Shaping a nanobody against a RidA family protein

The starting design is a 118-residue nanobody, and its target is a RidA family protein from Pseudomonadota.

Target sequence: MARTALILGKPLEITVPFSLGVTSSGRLLHTAGITARDAEGEVVGEGDMRAQVAQCFANLADILEHAATSFDKVVKFTIFTTDIDRFNRDTRDIRFPYFSGRPAATLVEVRRLVDPRMLVEIEAIVCLD

Starting nanobody: QVQLVESGGGLVQAGGSLRLSCAASGSLDSLNVRGWYRQAPGKQRDFLAVINYKDETAYADSVKGRFTISRDNAKNTAYLQMNSLKVEDTAVYYCAAQEYGGMTFDYWGQGTQVTVSS

Structure prediction before any mutation:
Amino acid sequence: MARTALILGKPLEITVPFSLGVTSSGRLLHTAGITARDAEGEVVGEGDMRAQVAQCFANLADILEHAATSFDKVVKFTIFTTDIDRFNRDTRDIRFPYFSGRPAATLVEVRRLVDPRMLVEIEAIVCLD
Amino acid sequence: QVQLVESGGGLVQAGGSLRLSCAASGSLDSLNVRGWYRQAPGKQRDFLAVINYKDETAYADSVKGRFTISRDNAKNTAYLQMNSLKVEDTAVYYCAAQEYGGMTFDYWGQGTQVTVSS
């Protein structure tokens, strides 16, 4: 068994799209921190949290496709944002489909990312087997 | 802005049943979570039941098997069916709502009294 999302039976678990823990075995893909850069390295969607989140997941999708895996095999997302209220409130319809496997997740606000135009950065640990 | 209004409370004999309703109005996101809590005099507010937009549910151990939470999307209403009521179920019952993925229940009703007599 490569991946198991834990179910503890706590009410919190049905109010959120993530699992409190995920166990995994076998080979793992560790992505870089993925930002809203296009193929040429330009930040897209300046000032637009929804556009940047969509681009981050599109960039993640490219990586997962290359590695022959999928979002339902994500073990953990770690998400850094410069505006946690906008992220949390405004991107639910965009980001929740990528949580289909109920990965573990961490969401935190940071003062800034490497480029001040970047509003969000996402990294993932993904089961390959 | 979201408003929650409870109804269906009242006096019932032990062993009886009541159905509470919680109508939501305003701008509650369709991806939401509905919950029920209660507070007896001199006690802290206790969690009872929760249901999410996918109809997944969770219950406090003290009410599991006797209480059932449900919802009707068309009416934007959550329900709590309470069966086999006991005197210790006497309390003010509150409904609550939050957006799915939210950290806390943001919206609360004013409460409805349930009194179970022996």

Residues are numbered sequentially along each chain, not by an antibody scheme. All structures here are models, and every effect is read from their computed interfaces rather than measured.

The nanobody lies across two patches. Its F47, V33, V50 and A58 cover target P11, I14 and T15, while its N52, Y100 and G101 hydrogen-bond to the backbone of that stretch. On a nearby helix, target R92 forms salt bridges with binder D29 and E99, and target F96 meets binder L31 and Y100. Each design below is compared with the parent, the best design so far.

1. M to F at position 103, in CDR3, is predicted to strengthen binding. The methionine has no lasting contact. With the nanobody repositioned, the phenylalanine sits among target P17, F18, R95, F99, A105 and L107, and its backbone hydrogen-bonds to target N88. Binder Y100 lets go of target T15 and V16, but filling a largely hydrophobic pocket probably outweighs that. This design becomes the parent.

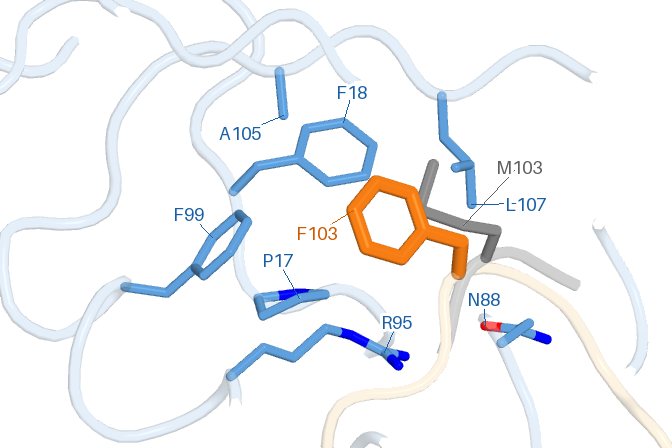
M to F at position 103 near target P17, F18, F99 and L107, with the old side chain gray, the new one orange and target residues blue. In every panel, a dashed line is a polar contact in that particular model; the description keeps to bonds found in a majority of the models.

2. With Y to A at position 100 and G to S at position 102, predicted binding is stronger. Alanine still touches target F96, so the tyrosine ring seems dispensable. Serine adds a hydrogen bond to target N88, which glycine only grazes. Their separate contributions are unknown, and both carry forward.

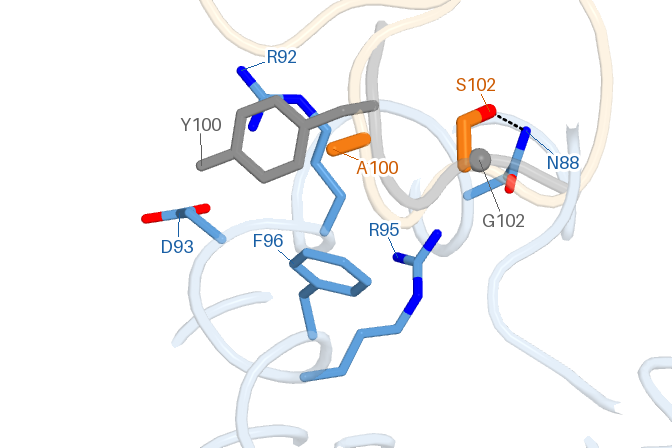
Y to A at position 100 and G to S at position 102, near target N88 and F96.

3. G to R at position 101 is predicted to weaken binding sharply. The parent's glycine makes a backbone hydrogen bond to target R95, whereas the arginine design has no reliable placement. A long, positive side chain may be hard to fit beside target R92 and R95. The parent stays.

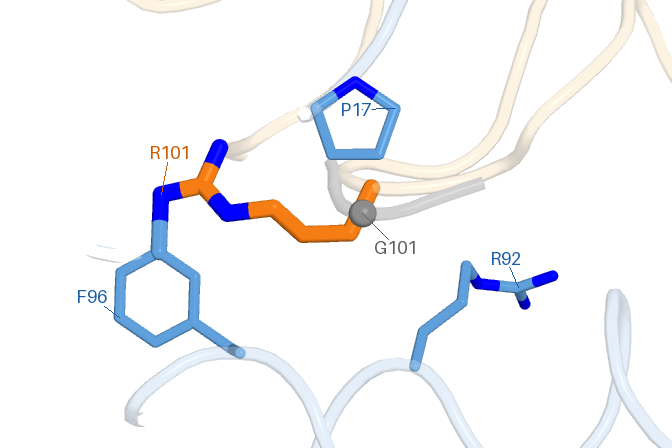
G to R at position 101, near target P17, R92 and F96.

4. Y to F at position 59, in CDR2, and Q to M at position 98, in CDR3, together give stronger predicted binding. Either ring at 59 only brushes target P11. Methionine keeps the glutamine's contact with target T15 but gives up its hydrogen bond to that residue's backbone. A nonpolar neighbor may suit T15, though the contacts do not clearly explain the gain. Both replacements join the parent.

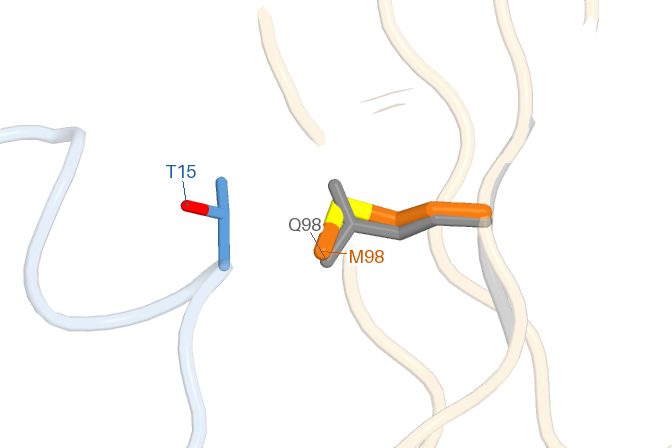
Q to M at position 98, beside target T15.

5. Pairing N to G at position 52 with F to M at position 103 makes predicted binding much weaker. Glycine loses the asparagine's hydrogen bond to the backbone of target I14. As the nanobody shifts, methionine lands on target L12 and V16, outside the pocket. Two anchors go at once, and neither replacement is kept.

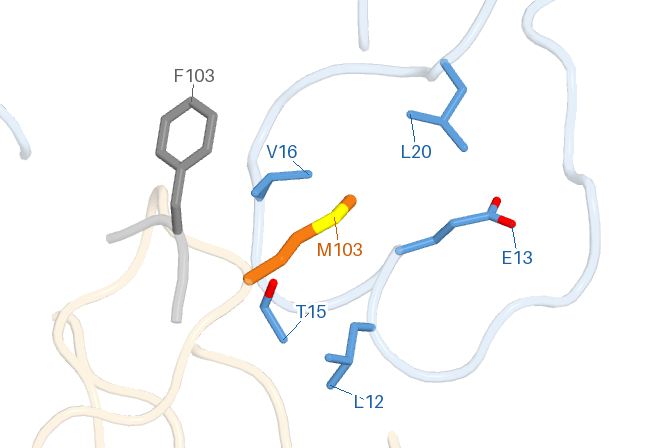
F to M at position 103, near target L12 and V16.

6. Predicted binding is weaker with Y to E at position 53 and G to L at position 101. Glutamate drops the tyrosine's contact with target F96. Leucine keeps the backbone bond to target R95 and reaches target P17, R92 and F96, but binder A100 loses F96. The added contacts apparently do not compensate, so the parent stands.

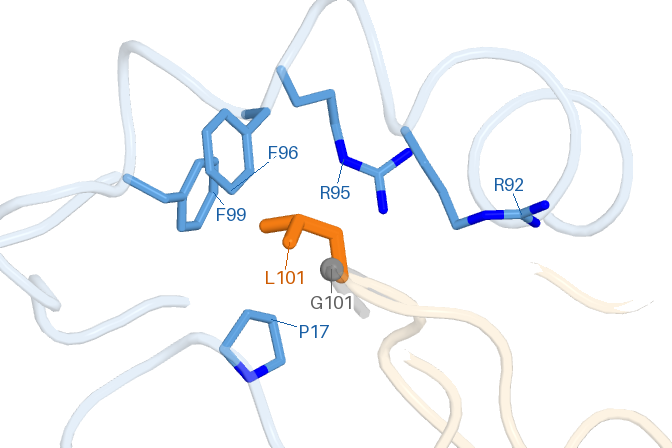
G to L at position 101, among target P17, R92, R95 and F96.

7. Y to H at position 53 with G to T at position 101 is predicted to weaken binding greatly. The parent's contacts with target F96 and R95 give way to a model too uncertain to interpret. A branched side chain could strain the loop at 101, but the histidine may also matter. Both are dropped.

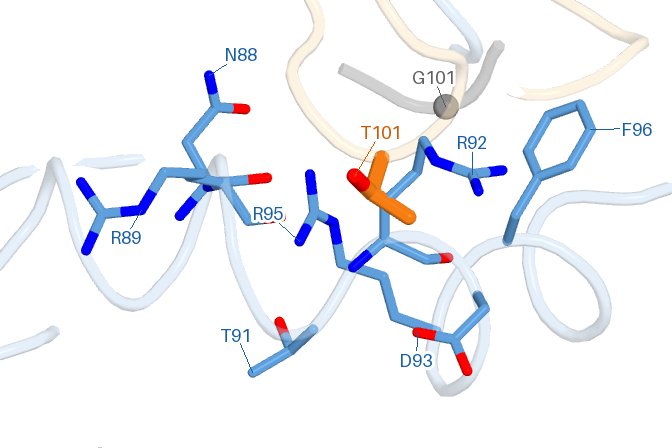
G to T at position 101, laid onto the parent's pose near target R92, R95 and F96.

8. For M to D at position 98 plus A to G at position 100, predicted binding is far weaker. Aspartate hardly reaches target T15, and glycine leaves target F96. The salt bridge from binder E99 to target R92 also goes, as does the hydrogen bond from binder D106 to target N88. The parent's nonpolar side chains may help seat the whole loop, and they stay.

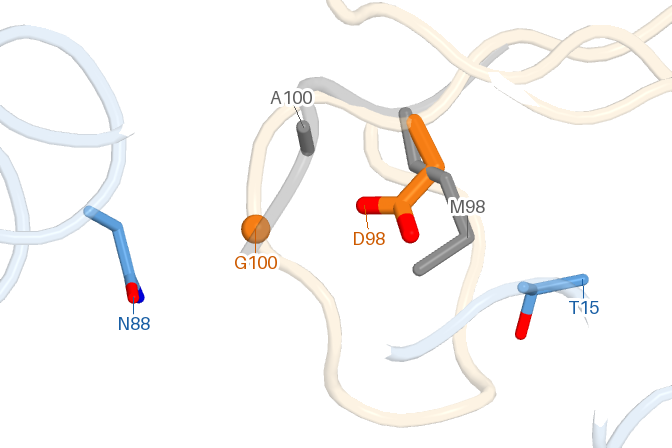
M to D at position 98 and A to G at position 100, with target T15 and N88.

9. F to Y at position 103 is predicted to weaken binding severely. Of the pocket contacts, only target F18 remains, and binder E99, G101 and S102 lose their polar links to the helix. The added hydroxyl probably has no room or partner in the hydrophobic pocket. Phenylalanine is retained.

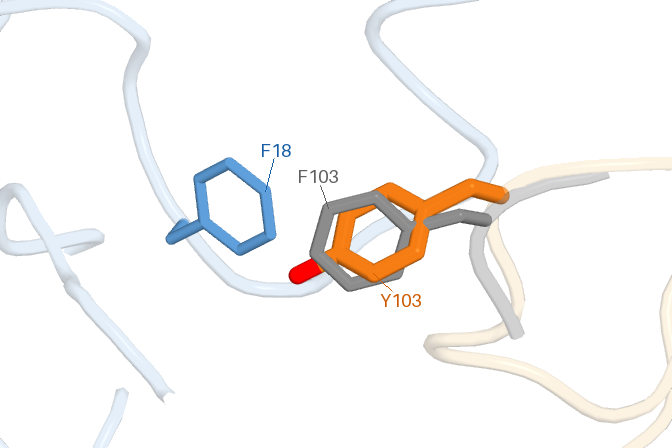
F to Y at position 103, beside target F18.

10. F to V at position 103 leaves predicted binding much weaker. Valine makes no sustained contact, the nanobody moves, and the same three polar links break. Though hydrophobic, valine is likely too short to fill the pocket. The parent is unchanged.

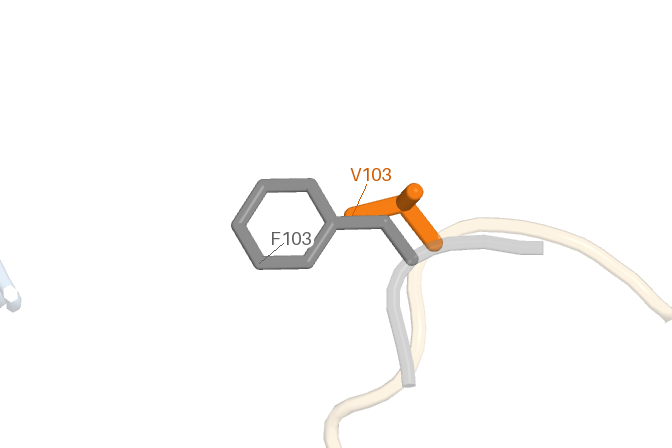
F to V at position 103, with no target residue close enough to draw.

11. A to D at position 100 and G to Q at position 101 are predicted to weaken binding substantially. In a shifted pose, aspartate trades target F96 for a hydrogen bond to target N88, while glutamine rests on target P17 and F96 without the backbone bond to R95. Binder E99 loses its salt bridge and S102 its hydrogen bond, suggesting a poorer fit for the loop. Neither replacement carries forward.

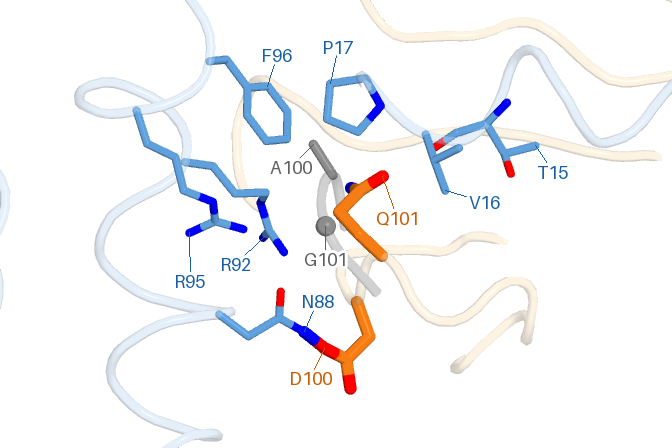
A to D at position 100 and G to Q at position 101, near target P17, N88 and F96.

12. After S to Y at position 102, predicted binding is weaker. Tyrosine leans on target N88 instead of hydrogen-bonding to it, and its backbone bonds to target T15. The nanobody shifts, pulling its A58 off target P11 and I14, perhaps to accommodate the ring. Serine stays.

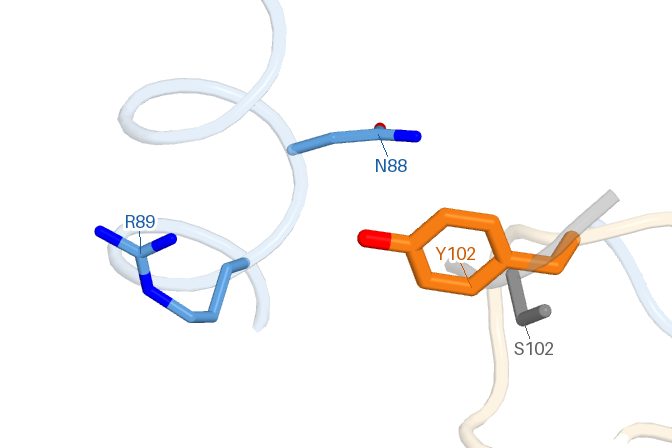
S to Y at position 102, beside target N88 and R89.

13. F to P at position 59 with D to E at position 106 leaves predicted binding about the same. Position 59 still only skims target P11, and either acid at 106 hydrogen-bonds to target N88. The preserved contacts fit the outcome, and the parent remains.

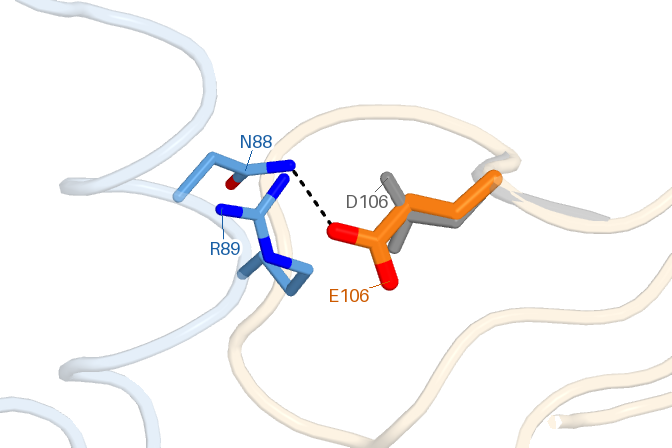
D to E at position 106, beside target N88 and R89.

14. Combining A to D at position 100 with S to M at position 102 is predicted to weaken binding. Aspartate keeps target F96 and adds a backbone bond to target R92. Methionine lies against target N88, R89 and R92, but N88 loses its hydrogen bonds from binder positions 102 and 106. Nonpolar contact may be a poor substitute on this polar patch. Both are discarded.

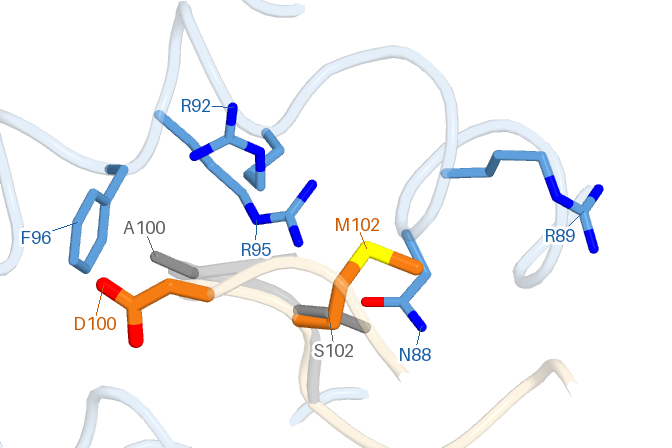
A to D at position 100 and S to M at position 102, near target N88, R92 and F96.

15. With F to M at position 103 alone, predicted binding is far weaker. Methionine keeps the backbone bond to target N88 and most pocket contacts, missing only target A105. That small difference hardly explains so large a drop, though a flexible chain may fill the space less snugly than a rigid ring. The parent keeps phenylalanine.

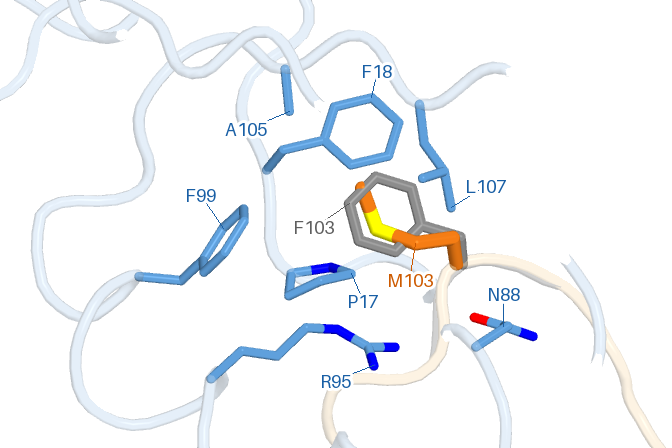
F to M at position 103, among target P17, F18, F99 and L107.

16. G to A at position 101 is predicted to weaken binding. Alanine preserves the backbone bond to target R95 and touches target R92 and F96, but binder D29 loses its salt bridge to R92. Since even a methyl group carries a cost, this spot may need glycine's small size or backbone freedom. Glycine stays.

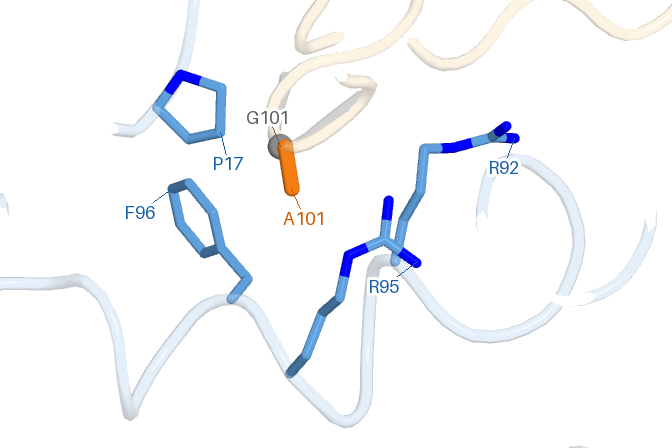
G to A at position 101, near target R92, R95 and F96.

The best overall is design 4, which differs from the start by F59, M98, A100, S102 and F103. Its interface is modelled with confidence, and its predicted binding is far stronger than the starting design's.

Final nanobody: QVQLVESGGGLVQAGGSLRLSCAASGSLDSLNVRGWYRQAPGKQRDFLAVINYKDETAFADSVKGRFTISRDNAKNTAYLQMNSLKVEDTAVYYCAAMEAGSFTFDYWGQGTQVTVSS

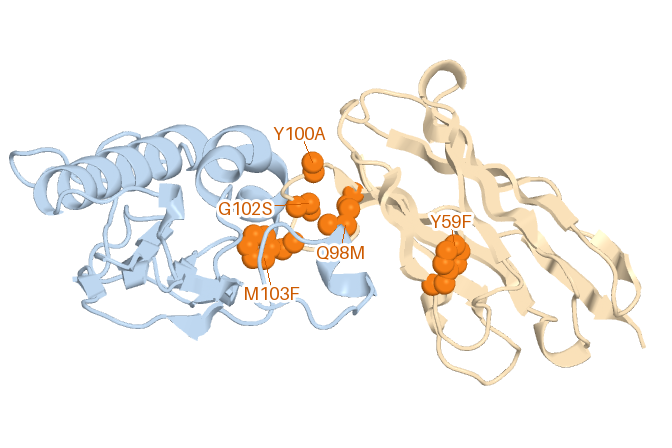
The final complex, with the target pale blue, the binder pale orange and the changed side chains as orange spheres.

Above all, the predictions favor phenylalanine at binder position 103, filling the pocket of target P17, F18, F99, A105 and L107. They favor a compact loop leading to it: alanine at 100 against target F96, glycine at 101 bonded to target R95, and serine at 102 bonded to target N88. An acid at 106 also engages N88, while binder D29 and E99 pair with target R92.

Around this core, the best model keeps binder Y53 on target F96 and N52 bonded to the backbone of target I14. Nonpolar binder residues, including F47, V50, A58 and M98, cover target P11, I14 and T15, though none of these supporting positions is tested alone. The predictions argue against any side chain at 101, bulk at 102, and a smaller, more flexible or hydroxyl-bearing residue at 103.